# Side-chain substitutions in a minibinder against an ArsR-type protein

A tryptophan on a helix, with an arginine about one turn away on either side, was the most distinctive residue of this site. The target was a bacterial HTH arsR-type domain-containing protein, and the binder was an 88-residue minibinder. All structures and outcomes here were computed, and none was confirmed by experiment.

Target sequence: MFLQNPRNELPDHFLAFANPTRLRILERLAQAGEVSVNDLAEYLHMSQPRISWHLRMLRVGGVIRTRREGRQGYCSIDAENIRRYRERLDQMLGMSSRVKVREEVGA

Starting binder: SPEQRMILRVFYNAMKASIPVIDDLSANGKHDVAEYVIILLTKLADTDDLKIILSTLKKIAKAFKDNGAKEKHLQTILDNVAEVEAAL

At the start, the binder's first helix laid Phe11, Tyr12 and Met15 over a patch formed by target Pro49, Arg50 and Trp53. Its second helix met Trp53 through Leu41 and Thr42, while the end of that helix and the following loop made polar contacts. Each mutant was built from and compared with the baseline, meaning the best design up to that point.

## 1. Leu41Met

Swapped into the starting design, Leu41Met boosted predicted binding. Both side chains, on the binder's second helix, rested against target Trp53, so the contacts alone did not explain the gain. Unbranched, flexible methionine may have fitted the indole ring more comfortably. Met41 was carried forward.

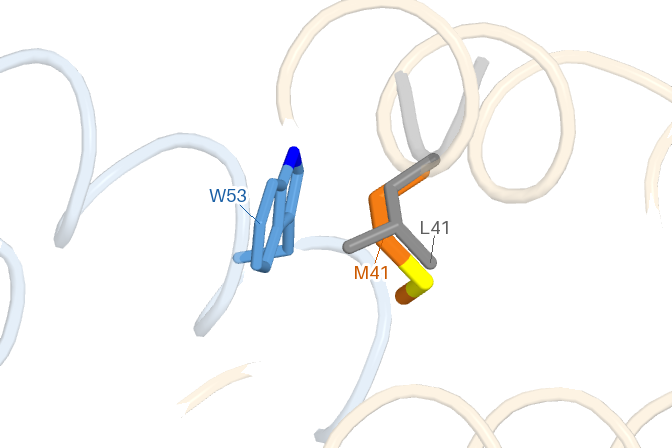
Leu41Met beside target Trp53, with the old side chain in gray, the new one in orange and the target in blue. These views use one predicted model apiece and draw its polar contacts as dashes; the discussion ignores those that don't recur across predictions.

## 2. Met15Trp

The Met15Trp substitution reduced predicted affinity and was dropped. From the first helix, methionine had touched target Pro49 and Trp53. Tryptophan kept both and reached Ser52 and Arg56 as well. Touching more of the target did not help, perhaps because the rigid double ring sat awkwardly where methionine could bend.

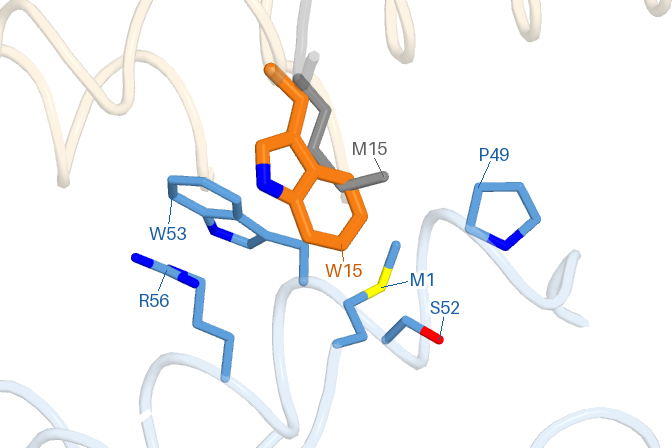
Met15Trp with target Pro49, Ser52, Trp53 and Arg56.

## 3. Phe11Gln

Built from the baseline, the Phe11Gln mutant was modelled as by far the weaker binder. The first-helix phenylalanine had lain against target Pro49, Arg50 and Trp53, and with glutamine the binder could not be placed reliably. A polar amide was probably a poor replacement for a flat, nonpolar face among these side chains. Phe11 stayed.

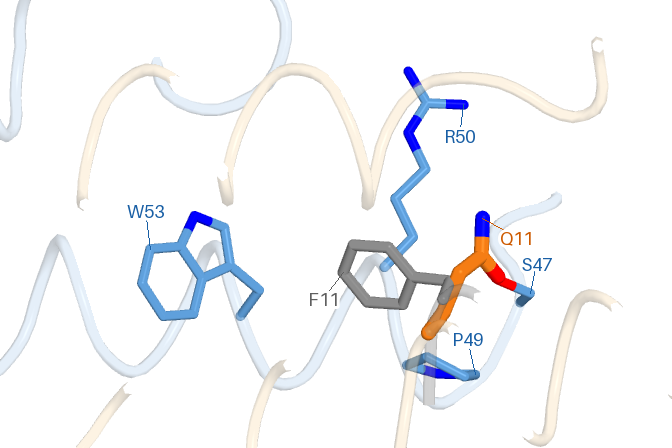
Phe11Gln with target Ser47, Pro49, Arg50 and Trp53.

## 4. Ile22Trp

With Ile22Trp on the binder, predicted binding went sharply down, and the baseline stood. Ile22, farther along the first helix, had leaned on target Phe2. The mutant gave no trustworthy arrangement of the complex, so crowding by the much larger ring was only a plausible guess.

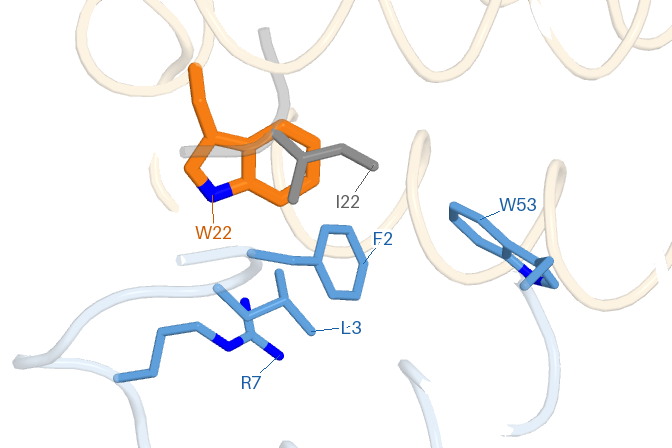
Ile22Trp laid onto the baseline's pose, with target Phe2, Leu3, Arg7 and Trp53.

## 5. Ile19Glu and Glu35Arg

The mutant carrying Ile19Glu and Glu35Arg seemed, in the prediction, to bind more strongly than the baseline. On the first helix, Ile19 had touched target Phe2 and Arg56, whereas Glu19 formed a salt bridge with Arg56. On the second, Glu35 had only grazed target Leu15, whereas Arg35 lay against it and paired with target Asp12. Binder Ile38 also gained contact with target Trp53, and binder Ile39 with Leu15.

Each new charge faced an opposite one, but their contributions could not be separated. Both entered the baseline.

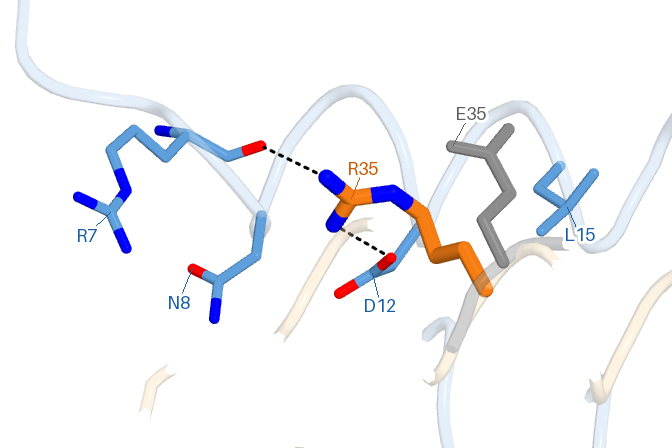
Glu35Arg with target Arg7, Asn8, Asp12 and Leu15.

## 6. Glu19Trp and Met41Trp

Introduced together, Glu19Trp and Met41Trp severely impaired predicted binding, and neither was kept. Glu19 had paired with target Arg56 and Met41 had rested on target Trp53, but the mutant's placement was too uncertain to assign new contacts. The lost charge, the added bulk at either position, or both could have been responsible.

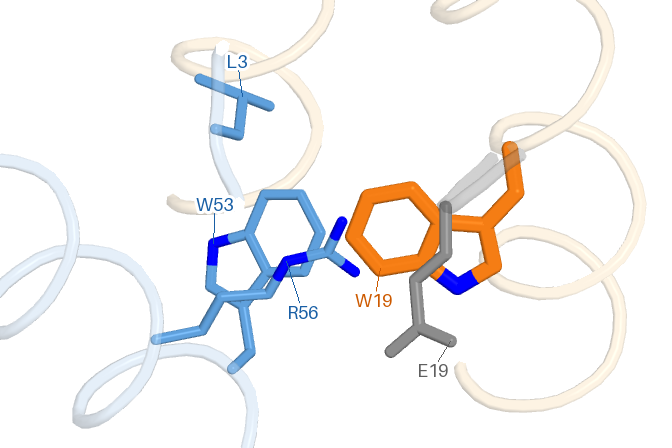
Glu19Trp with target Leu3, Trp53 and Arg56.

## 7. Met41Tyr and Ala45Gln

The Met41Tyr and Ala45Gln substitutions greatly reduced computed affinity and were discarded. Met41 had contacted target Trp53. A turn along the second helix, Ala45 had sat against target His54 and hydrogen-bonded through its backbone to Arg50. No dependable complex emerged for the mutant. This stretch of helix may have lain too close to the target for one or both larger side chains.

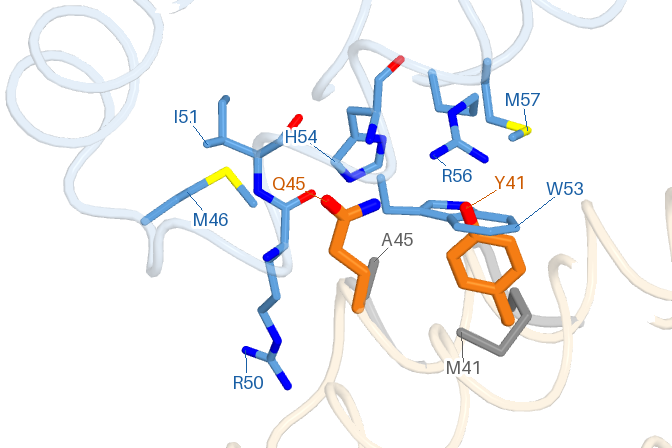
Met41Tyr and Ala45Gln laid onto the baseline's pose, with target Arg50, Trp53, His54 and Met57.

## 8. Glu19Ile and Ser26Arg

The mutant combining Glu19Ile and Ser26Arg was predicted to be the stronger binder and became the baseline. Restoring isoleucine at position 19 traded the salt bridge to target Arg56 for packing against that residue. Ser26, on the first helix, had lacked a consistent partner, while the longer arginine reached target Asp12 and formed a salt bridge. A backbone hydrogen bond from binder Leu44 to target Arg50 disappeared.

The design evidently could do without the Glu19 salt bridge, although neither substitution could be credited alone.

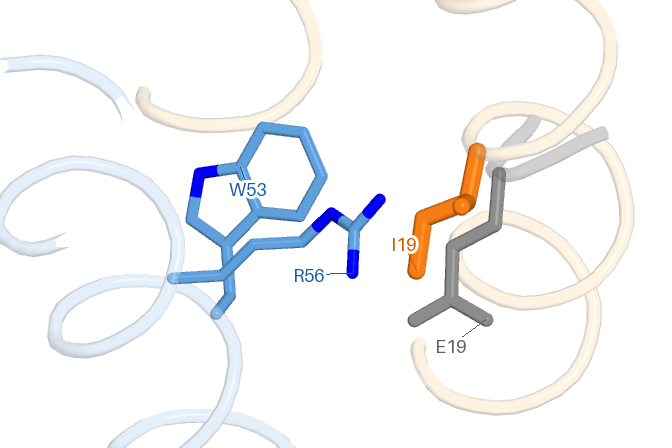
Glu19Ile with target Trp53 and Arg56.

## 9. Phe11Glu and Ile38Tyr

With Phe11Glu and Ile38Tyr, modelled binding went down, so both were left behind. Glu11 still lay against target Arg50 and added a salt bridge to it, but lost the phenylalanine's contacts with Pro49 and Trp53. On the second helix, Tyr38 retained isoleucine's partners, target Trp53 and Met57, and added Val60. Nearby, binder Met15 lost target Pro49, and binder Ala45 shifted its packing from target His54 to Arg50.

Given Phe11Gln, loss of the ring was a likely cause, though the tyrosine could have contributed.

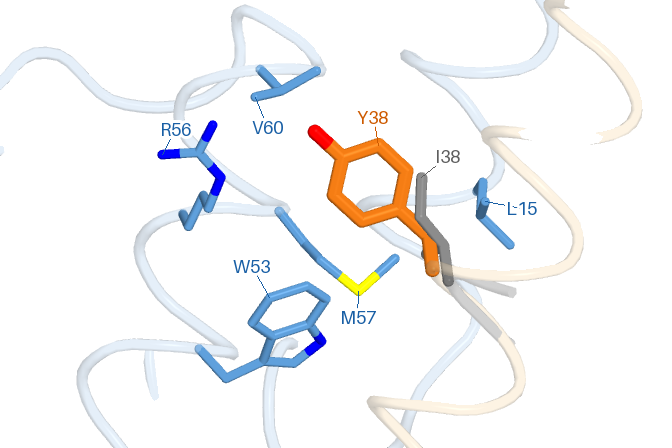
Ile38Tyr with target Trp53, Met57 and Val60.

## 10. Leu8Glu

The Leu8Glu mutant appeared in the computation to bind more strongly than the baseline, and it was adopted. Leu8, early in the first helix, had simply touched Ser47 in a target loop. Glutamate hydrogen-bonded to that serine, lay along target Arg50 and formed a salt bridge with it. Binder Ala45 also gained contact with target Trp53. A carboxylate plausibly suited this polar, positive corner, and from here it could engage Arg50 with the Phe11 ring still in place.

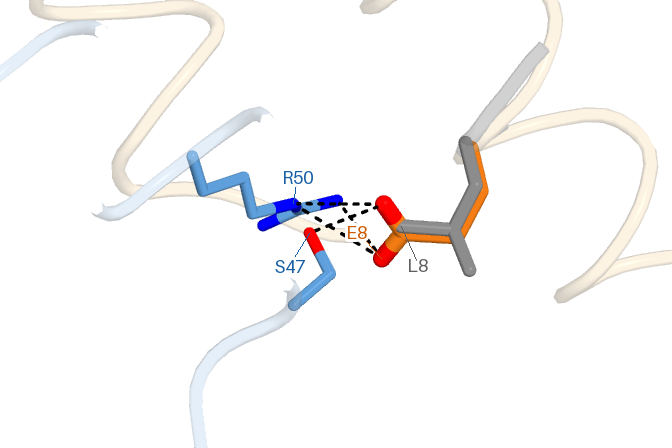
Leu8Glu with target Ser47 and Arg50.

## 11. Tyr12Phe

Placed in the baseline, Tyr12Phe did not appreciably alter predicted binding. Either ring rested on target Pro49 from the first helix, suggesting that the hydroxyl added little. Tyr12 was retained.

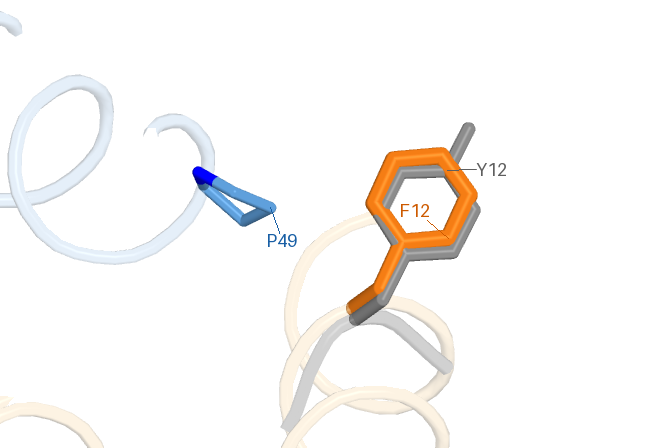
Tyr12Phe beside target Pro49.

## 12. Met15Phe

The Met15Phe substitution was roughly neutral for predicted affinity and was not taken up. Phenylalanine kept methionine's contact with target Trp53 but exchanged Pro49 for Ser52. Binder Ile22 lost the contact it had by then made with Trp53, and binder Asp23 lost a salt bridge to target Arg56. A single ring seemed tolerable here despite those rearrangements.

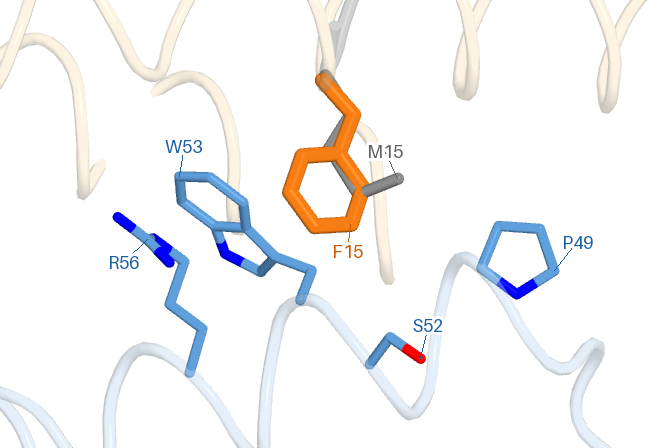
Met15Phe with target Pro49, Ser52, Trp53 and Arg56.

## 13. Asp23Tyr and Ile38Val

The mutant with Asp23Tyr and Ile38Val was modelled as neither clearly stronger nor weaker, leaving the baseline unchanged. On the first helix, Tyr23 gave up the salt bridge to target Arg56 and found no lasting partner. Val38 preserved isoleucine's contacts with target Trp53 and Met57 and also touched Leu15. Either both substitutions mattered little or their effects cancelled.

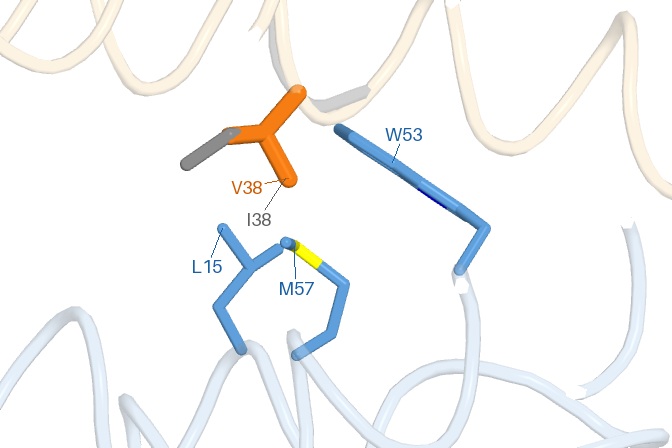
Ile38Val with target Leu15, Trp53 and Met57.

## 14. Met15Trp

With Met15Trp on this later baseline, predicted binding fell, and methionine stayed. Tryptophan again added target Ser52 to the contacts with Pro49 and Trp53. Since phenylalanine had been tolerated, the repeated penalty pointed to the size or shape of the indole more than to aromatic character.

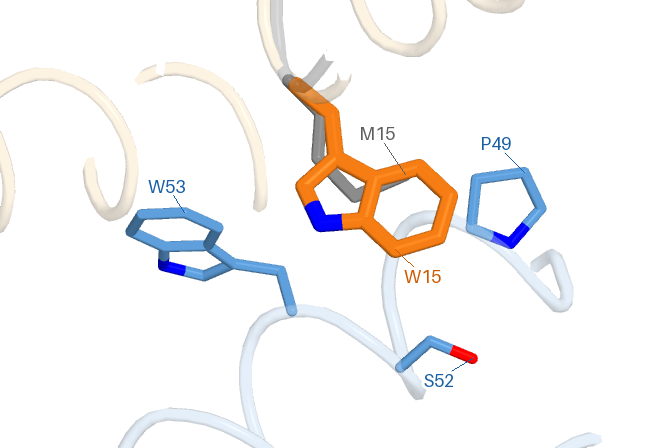
Met15Trp with target Pro49, Ser52 and Trp53.

## 15. Arg35Val and Thr42Trp

The mutant bearing Arg35Val and Thr42Trp was expected to bind far less strongly than the baseline and was set aside. Arg35 had stretched across target Pro11 and Leu15, paired with Asp12 and hydrogen-bonded to the backbone of Asn8. Thr42 had hydrogen-bonded to target Arg22 and Trp53. The mutant had no well-defined position on the target. Valine lacked arginine's reach and charge, and tryptophan put a bulky ring where a small hydroxyl had been, so either might have done the damage.

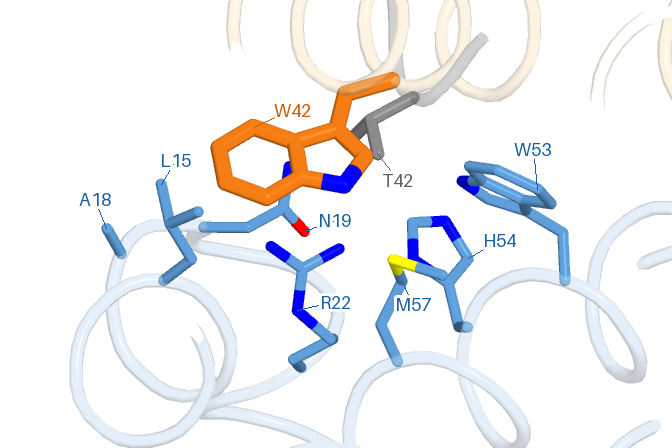
Thr42Trp with target Leu15, Asn19, Arg22, Trp53 and His54.

## 16. Ile39Leu and Ala45Gln

Swapped into the second helix, Ile39Leu and Ala45Gln greatly impaired computed binding, and neither was retained. Leu39 only brushed target Leu15, on which isoleucine had rested. Gln45 kept the backbone bond to target Arg50 and the packing on His54, and added hydrogen bonds to His54 and the Arg50 backbone, but no longer touched Trp53. Meanwhile, binder Thr42 lost its bonds to target Arg22 and Trp53, and binder Asp46 lost its bond to target Asn19.

Glutamine may have made its new bonds at its neighbors' expense. Both mutants containing it fared very poorly, although it was never tested alone.

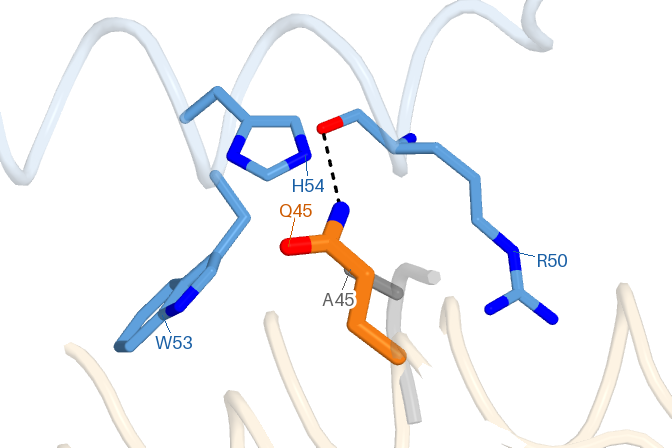
Ala45Gln with target Arg50, Trp53 and His54.

## The final design and the target's preferences

The best design was mutant 10, which differed from the start by Leu8Glu, Ser26Arg, Glu35Arg and Leu41Met. Its predicted binding was far better than that of the start, and its interface was modelled with confidence.

Final binder: SPEQRMIERVFYNAMKASIPVIDDLRANGKHDVARYVIILMTKLADTDDLKIILSTLKKIAKAFKDNGAKEKHLQTILDNVAEVEAAL

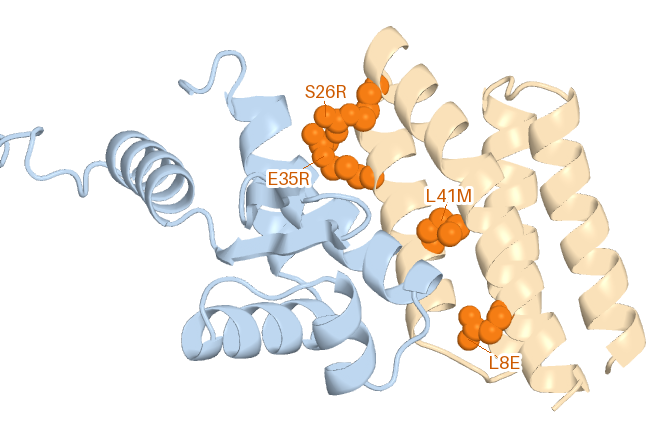
The whole final complex, with the target in pale blue, the binder in pale orange and side chains that differ from the start as orange spheres.

The predictions favored a nonpolar surface around target Trp53 and Pro49. On the binder, that meant phenylalanine at 11, tyrosine or phenylalanine at 12, methionine or phenylalanine at 15 and methionine at 41, supported by Ile22 and Ile38.

Around this core, they favored complementary charges: binder Glu8 and Asp48 toward target Arg50, and binder Arg26 and Arg35 toward target Asp12, though each arginine arrived with another substitution. The preferred designs also kept compact Thr42 and Ala45, alongside Asp46 and its hydrogen bonds to target Asn19, Thr21 and His54.

The predictions argued against a polar replacement for binder Phe11 and against tryptophan at 15 or 22. On the less direct evidence of paired substitutions, they also favored keeping large rings away from 41 and 42, and glutamine away from 45.